Student: The target is a sigma-70 family RNA polymerase sigma factor from Fodinicola, possibly just one domain of it: MTYAMADGEPAVASGGEVARRLEEIYRATYQRLVLAAYALTGDLPEAQDAVQEAFLKAIARPAKALAADSPEAWLRTVALNVARSRFRRRVRLDTLIRREPPPTTLPGIGSERLEIMAAMRKLPAVQAEAIALHHLADLSVEEVARTLRTSANTIKTRLVRGRAALARLLDDDTFAALDGEEVAR

The starting design is a nanobody: QVQLQESGGGSVQAGGSLKLSCAASGRTDSISFMGWFRQAPGQDREFVATITRRGTTVYADSVKGRFTISRDNAKNTGYLQMNSLKPEDTAVYYCAAWVGDRAIGTFDYQYWGQGTQVTVSS

Predicted complex (target, then binder):
């Protein structure tokens, strides 16, 4: 569904047209951003709120968002920063965030991805984070390492172990869907 | 469909206050965000403030600390309290609503009001 600015509305300078373009980018990337934020918060409503807040920050400073080499990467960075800030506050409040069940449906995300998210709750947190960021949010190993402030070798080890655990928890078709996602190189 | 109607615009002296209202009607339970934009003559339309259903707010740097956005979900109405007004705040102010399903993260439609004039004299 595309946004429509009706013909005959006031001439939209950069504000309205830029907001519409940012909304198109947001729609195209929402699922990945929520999965990445979920990896950091462990709470789906909080992840959705973080992604929404990132979008609102983008439309508050649209020239900054669109001047970036990649507005999609800029939105991803803002969403992850919001999610990391929310996670740090929640951890200090000592909650069991990662025990929240994932949603049963999320439009635009296939049932296999939702099953993978549910299975990830059974993994150690560091393995689940690596899987979510790399396989579900399409970050490279190097990007995951930077995000989590650890080495690429550590991320590779977490991915190997996490994938082995998921292979035991998921049927073959669902696990293959994890491998079928794009891997950034 | 959502219809938006602004009110509360007018003229004030610098340092004064105004409160804008945006009454929403139609499918108001599907509004994810409400917000305000403004456009001065010869300028691009610029973002002012937004508020989510859950009350998270974002403001333009130029209005932080002076403007407060709120919404009354029971009345389907958004508000913009504008304090310490400056001549550079003079513009037509437009209410906007993003309609969609938060769970799917899409915004099917963006609706705009007709605008209300705010004039701040020196």
């Amino acid at each position: 569904m595309t946004y429509a600015m009706a013909d005959g509305e006031p001439a939209v300078a950069s504000g309205g047209e830029v907001a519409r373009r940012l909304e198109e980018i947001y729609r195209a990337t929402y699922q990945r951003l929520v999965l990445a934020a979920y990896a950091l918060t462990g709470d789906l409503p909080e992840a959705q709120d973080a992604v929404q807040e990132a979008f609102l920050k983008a439309i508050a400073r649209p020239a900054k968002a669109l001047a970036a080499d990649s507005p999609e990467a800029w939105l991803r960075t803002v969403a992850l920063n919001v999610a990391r800030s929310r996670f740090r506050r929640r951890v200090r409040l000592d909650t069991l965030i990662r025990r929240e069940p994932p949603p049963t449906t999320l439009p635009g995300i296939g049932s296999e991805r939702l099953e993978i998210m549910a299975a990830m709750r059974k993994l150690p947190a560091v393995q689940a984070e690596a899987i979510a960021l790399h396989h579900l949010a399409d970050l490279s190993v190097e990007e995951v390492a930077r995000t989590l402030r650890t080495s690429a070798n550590t991320i590779k080890t977490r991915l190997v172990r996490g994938r082995a655990a998921l292979a035991r928890l998921l049927d073959d078709d669902t696990f293959a869907a994890l491998d079928g996602e794009e891997v950034a190189r | 469909q959502v219809q938006l109607q602004e009110s509360g615009g007018g003229s004030v002296q610098a340092g004064g206050s105004l409160k804008l209202s945006c009454a929403a009607s139609g499918r108001t339970d599907s509004i994810s965000f409400m917000g305000w934009f403004r456009q001065a003559p010869g300028q691009d339309r610029e973002f002012v403030a937004t508020i989510t259903r859950r009350g998270t707010t974002v403001y333009a740097d130029s209005v932080k600390g002076r403007f407060t956005i709120s919404r009354d979900n029971a009345k389907n109405t958004g508000y913009l309290q504008m304090n310490s007004l400056k001549p550079e705040d003079t513009a037509v102010y437009y209410c906007a609503a993003w309609v969609g399903d938060r769970a799917i993260g899409t915004f099917d439609y963006q609706y705009w009001g007709q605008g209300t004039q705010v004039t701040v004299s020196s």

How does it sit?

Tutor: The structures here are models, and every effect on binding is a prediction drawn from them. Numbering runs sequentially along each chain, not by an antibody scheme.

The nanobody lies mainly against helices. Its F33, in CDR1, packs on target Q52, F55 and L56. From CDR2, T50 and V58 also meet target L56, while R54 forms a salt bridge with target D49. Framework F47 rests on target A60, and framework D61 pairs with target R61. CDR3 reaches target Y26, R27, Y30 and I59, among others. Each variant is compared with the incumbent, the best design so far.

Student: Binder I104, in CDR3, packs against P107 in a target loop. What does I to L at position 104 do?

Tutor: The predicted effect is neutral, so the incumbent stays. Leucine covers the same proline, as suits a similarly sized hydrophobe. Elsewhere, binder R54 gains a salt bridge to target E46, binder K64 nears the like-charged target R61, and binder T106 leaves target R27.

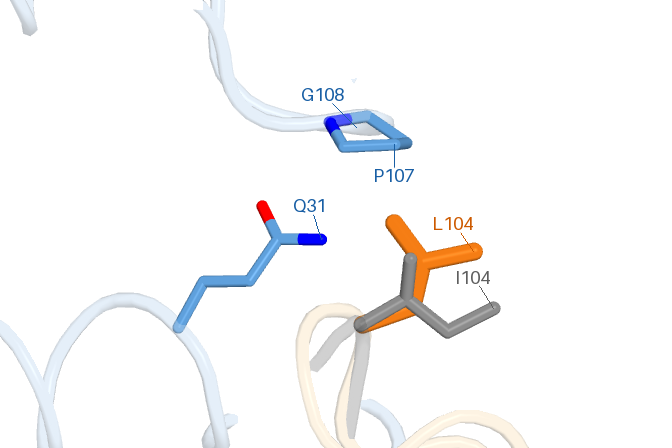
I to L at position 104 near target Q31, P107 and G108, with the old side chain gray, the new one orange and target residues blue. The close-ups each come from a single predicted structure, whose polar contacts are dashed; the discussion ignores those that don't recur across predictions.

Student: The binder's own residue 107, a CDR3 phenylalanine, lies against target Y26 and F55. What about F to A at position 107?

Tutor: It is predicted to weaken binding, and no reliable pose emerges. A methyl group is probably too small to cover those two aromatic rings.

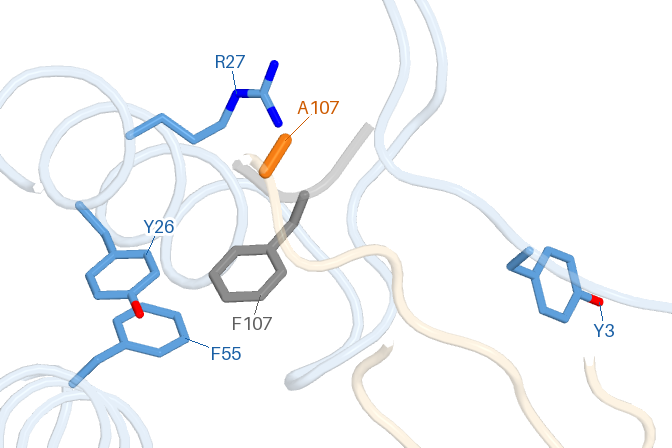
F to A at position 107, with target Y26, R27 and F55.

Student: Binder Y109, also in CDR3, has no consistent contact with the target. How does Y to L at position 109 fare?

Tutor: It outperforms in silico and becomes the incumbent. Leucine has no consistent contact either, but the pose shifts and binder A103 gains a backbone hydrogen bond to target Q31. The benefit may be indirect, through how CDR3 settles.

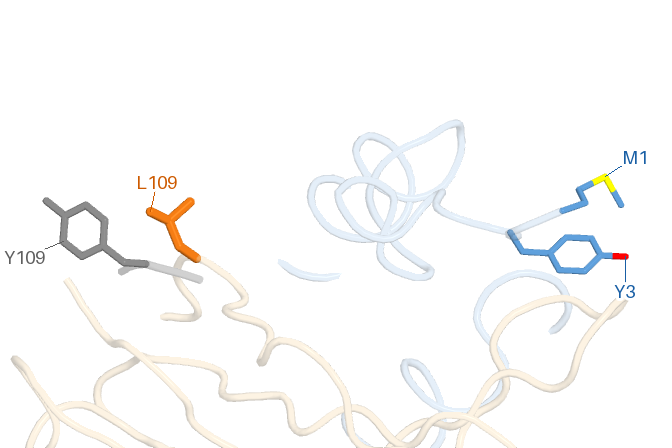
Y to L at position 109, with target M1 and Y3.

Student: Binder G105, in CDR3, only grazes target Y26, R27 and Y30. What happens with G to L at position 105?

Tutor: The predicted effect is strongly negative, and the variant has no dependable pose. There may be no room for a side chain so close to the target helix.

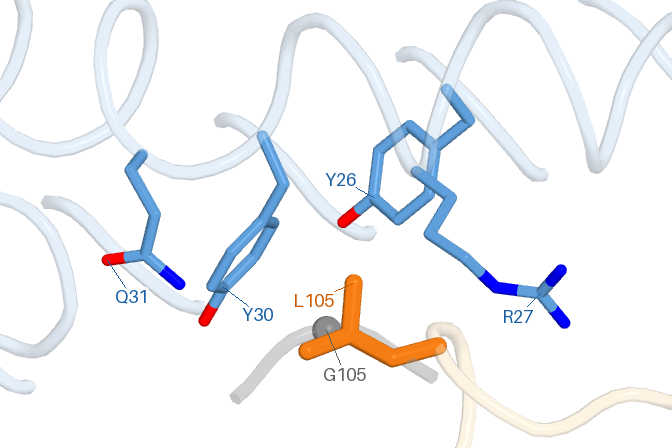
G to L at position 105, with target Y26, R27, Y30 and Q31.

Student: And G to N at position 105, putting a polar group beside those same residues?

Tutor: It is far inferior by the score, again without a convincing pose. Polarity does not help, which suggests that the loop needs glycine's small size or its unusual backbone freedom.

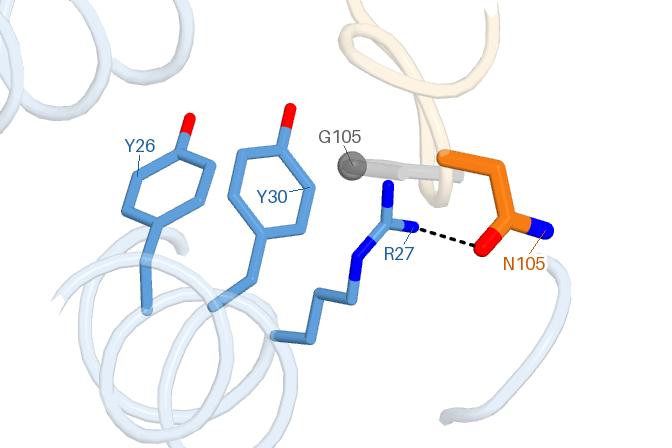
G to N at position 105, with target Y26, R27 and Y30.

Student: In the incumbent, binder I104 just brushes target Y30, Q31 and P107. What about I to V at position 104?

Tutor: The two are level by the score, so isoleucine stays. Valine packs on target P107, while binder W98 loses its contact with target I59. A smaller hydrophobe seems adequate against the proline.

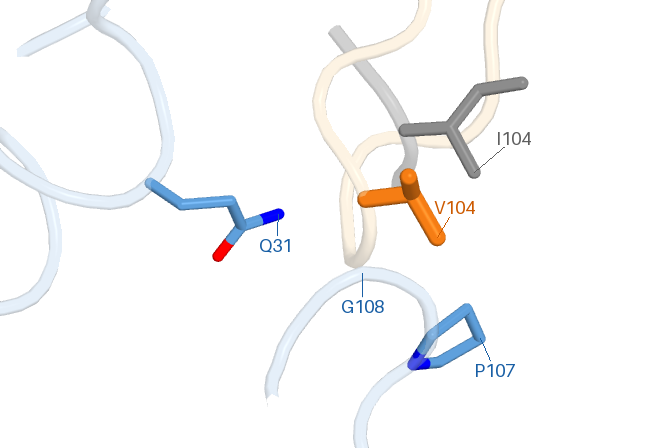
I to V at position 104, with target Q31, P107 and G108.

Student: Binder T106, in CDR3, now has no steady partner on the target. What does T to G at position 106 do?

Tutor: It underperforms in silico. Glycine makes only a glancing contact with target Q52, which does not explain the loss. A second consecutive glycine may leave the loop too flexible.

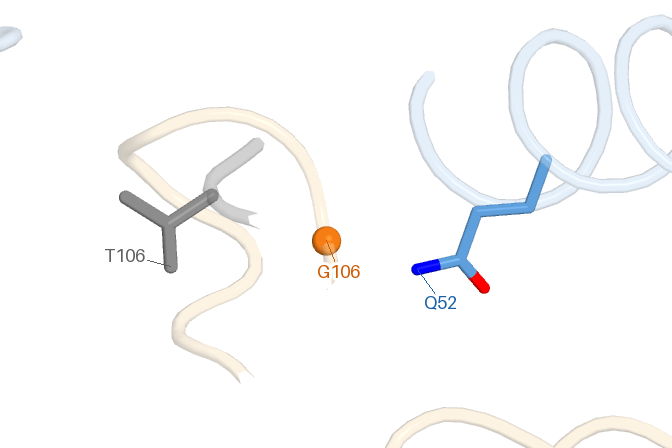
T to G at position 106 near target Q52, with the old binder laid onto the new pose.

Student: Binder R102, in CDR3, has a salt bridge to target D49 and packs on target Q48 and Q52. It also hydrogen-bonds to Q48 and the backbone of target P45, and has a backbone hydrogen bond to target Y30. What about R to A at position 102?

Tutor: This replacement is predicted to strengthen binding, and it is carried forward. Of those contacts, only the backbone bond to Y30 remains. Perhaps burying and immobilizing a long, charged side chain costs more than its contacts repay.

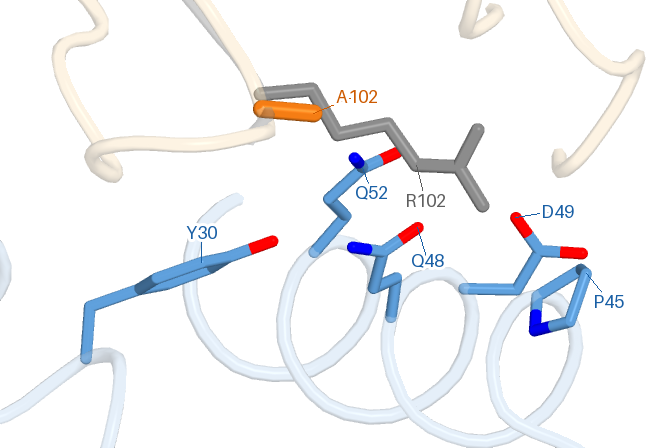
R to A at position 102, with target Y30, P45, Q48, D49 and Q52.

Student: Binder F107 still rests on target Y26 and F55. How does F to A at position 107 fare in this background?

Tutor: It underperforms by a wide margin in silico, with no trustworthy pose. The aromatic patch still appears to need more nonpolar surface than alanine offers.

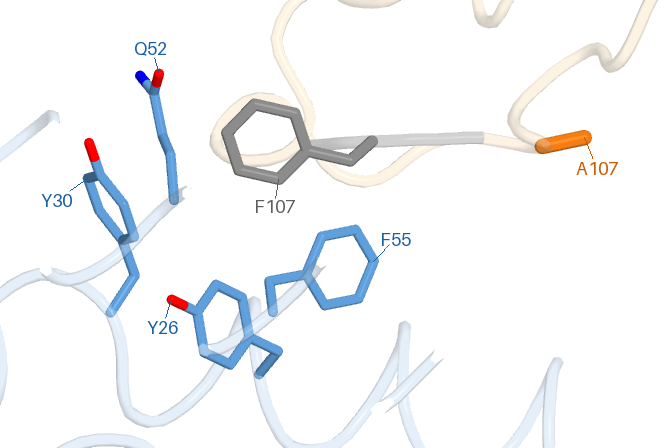
F to A at position 107 near target Y26, Y30, Q52 and F55, with the variant laid onto the earlier design's pose.

Student: Binder A102 has its backbone bond to target Y30. What follows from A to L at position 102?

Tutor: It is predicted to weaken binding greatly. Leucine keeps that bond and packs on target Q52, but the pose shifts. Binder F33 trades target Q52 for I59, and binder A103 loses its bond to target Q31. Since alanine beats both arginine and leucine, bulk here probably interferes with how the loop seats.

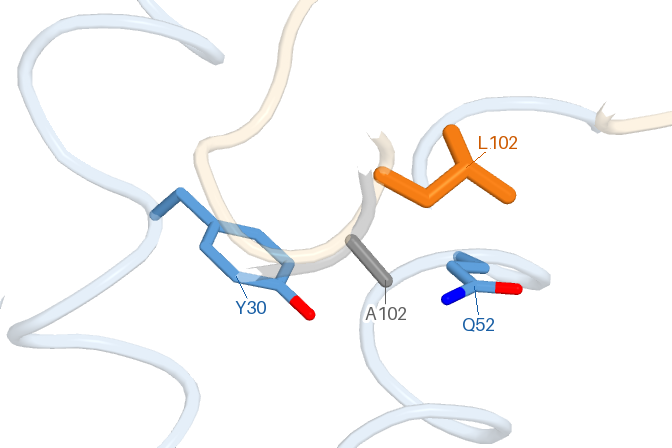
A to L at position 102, with target Y30 and Q52.

Student: Binder G105 lightly touches target R27 and Y30. What about G to K at position 105?

Tutor: It is much inferior by the score. Lysine only skims target R27, and the nanobody moves. Binder A102 and A103 lose their backbone bonds to target Y30 and Q31, and binder T106 loses the packing it has on R27 in the incumbent. Like charge may contribute, but the uncharged replacements also fare badly, so crowding or backbone strain is likelier.

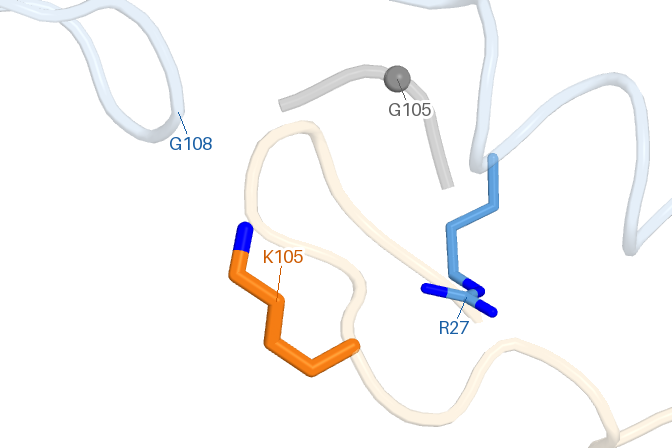
G to K at position 105 near target R27 and G108, with the old binder laid onto the new pose.

Student: Over in CDR1, binder F33 sits on target Q52, F55 and L56. What does F to M at position 33 do?

Tutor: The predicted effect is negative and large, and no credible pose is found. Methionine is hydrophobic too, but its flexible chain probably cannot stand in for a broad, rigid ring on this helix face.

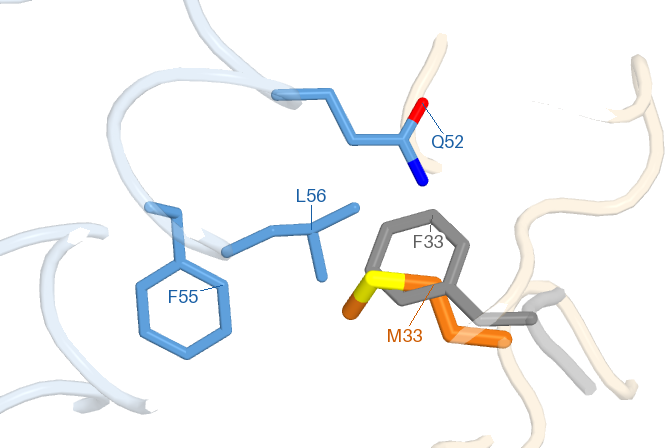
F to M at position 33, with target Q52, F55 and L56.

Student: Consider binder F107 again, against target Y26 and F55. What about F to V at position 107?

Tutor: Valine is superior by the score, making this variant the incumbent. It packs on both rings, and the backbone bond from binder A103 switches from target Q31 to Y30. Valine may supply the coverage that alanine lacks while letting the loop fit better than phenylalanine does.

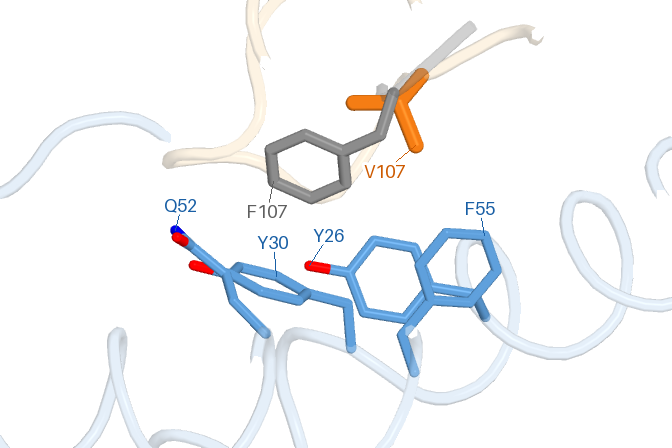
F to V at position 107, with target Y26, Y30, Q52 and F55.

Student: Binder I104 is packed on target P107 in this incumbent. How does I to L at position 104 compare here?

Tutor: Predicted binding is about unchanged, and isoleucine is kept. Leucine makes the same contact, so the proline seems indifferent to where the chain branches.

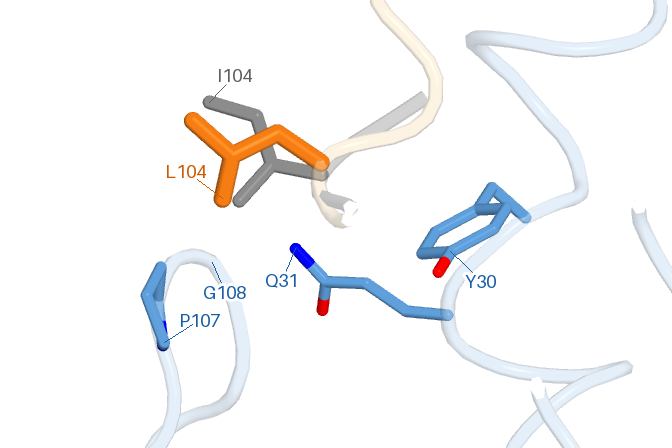
I to L at position 104, with target Y30, Q31, P107 and G108.

Student: Binder A103, in CDR3, has that backbone bond to target Y30. What happens with A to Y at position 103?

Tutor: It performs about equally in silico, so alanine stays. Tyrosine keeps the bond and adds packing on target Q48. There seems to be room for a ring, but little reward.

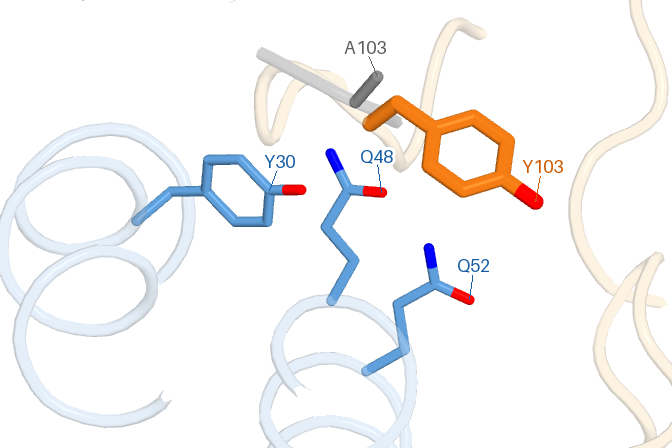
A to Y at position 103, with target Y30, Q48 and Q52.

Student: With binder V107 in place, G105 faintly contacts target Y26, R27 and Y30. What about G to L at position 105?

Tutor: It is predicted to weaken binding sharply, and the pose is again unresolved. The smaller residue nearby apparently does not make a side chain acceptable here.

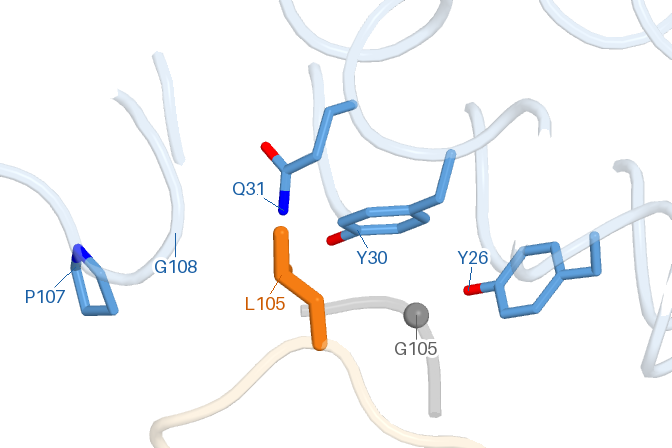
G to L at position 105 near target Y26, Y30 and Q31, with the variant laid onto the earlier design's pose.

Student: Binder D108, in CDR3, forms a salt bridge with target R27 but lies near the like-charged target E23. What does D to K at position 108 do?

Tutor: The predicted effect is neutral, and aspartate is retained. Lysine packs on E23, the bridge to R27 is gone, and binder T56 loses a hydrogen bond to target R86. With opposite target charges so close together, either binder charge may bring offsetting gains and costs.

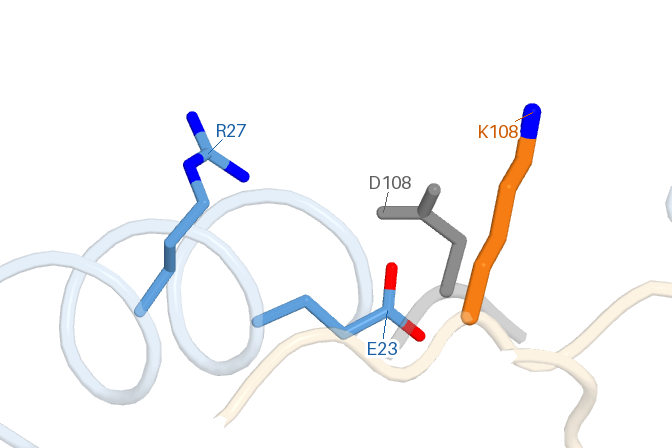
D to K at position 108, with target E23 and R27.

Student: Which design is best overall?

Tutor: The one combining Y to L at position 109, R to A at position 102 and F to V at position 107. It is far superior to the start by the score, although its predicted interface is only moderately confident.

Its sequence is: QVQLQESGGGSVQAGGSLKLSCAASGRTDSISFMGWFRQAPGQDREFVATITRRGTTVYADSVKGRFTISRDNAKNTGYLQMNSLKPEDTAVYYCAAWVGDAAIGTVDLQYWGQGTQVTVSS

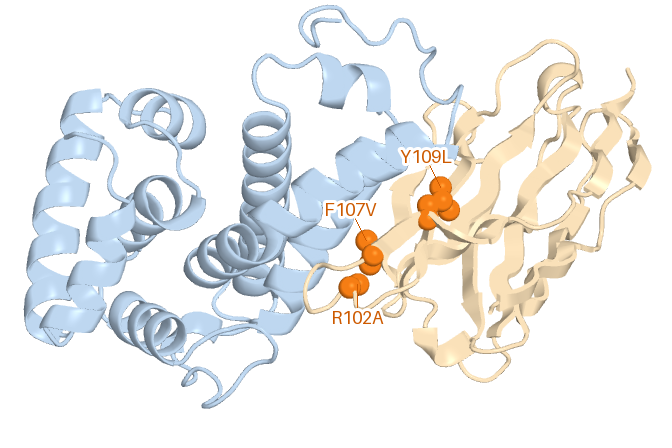
The whole final complex, with the target pale blue, the binder pale orange and side chains that differ from the start as orange spheres.

Student: What does this target want from a binder?

Tutor: The predictions favor hydrophobic cover for its helices, with aromatic binder F33 on target Q52, F55 and L56, and a compact hydrophobe such as binder V107 on target Y26 and F55. Binder F47, T50, V58 and W98 extend that cover across target L56 to A60, and binder R54 and D61 supply salt bridges, though none of these is tested by replacement.

In CDR3, they favor glycine at 105, threonine over glycine at 106, and alanine at 102, where the backbone bonds to target Y30 and Q52. Leucine is preferred to tyrosine at 109, and in the final model it has a backbone bond to target E23. Binder positions 103, 104 and 108 tolerate the replacements tried. The predictions argue against a side chain at binder position 105, bulk at 102, alanine at 107 and trading the ring at 33 for methionine.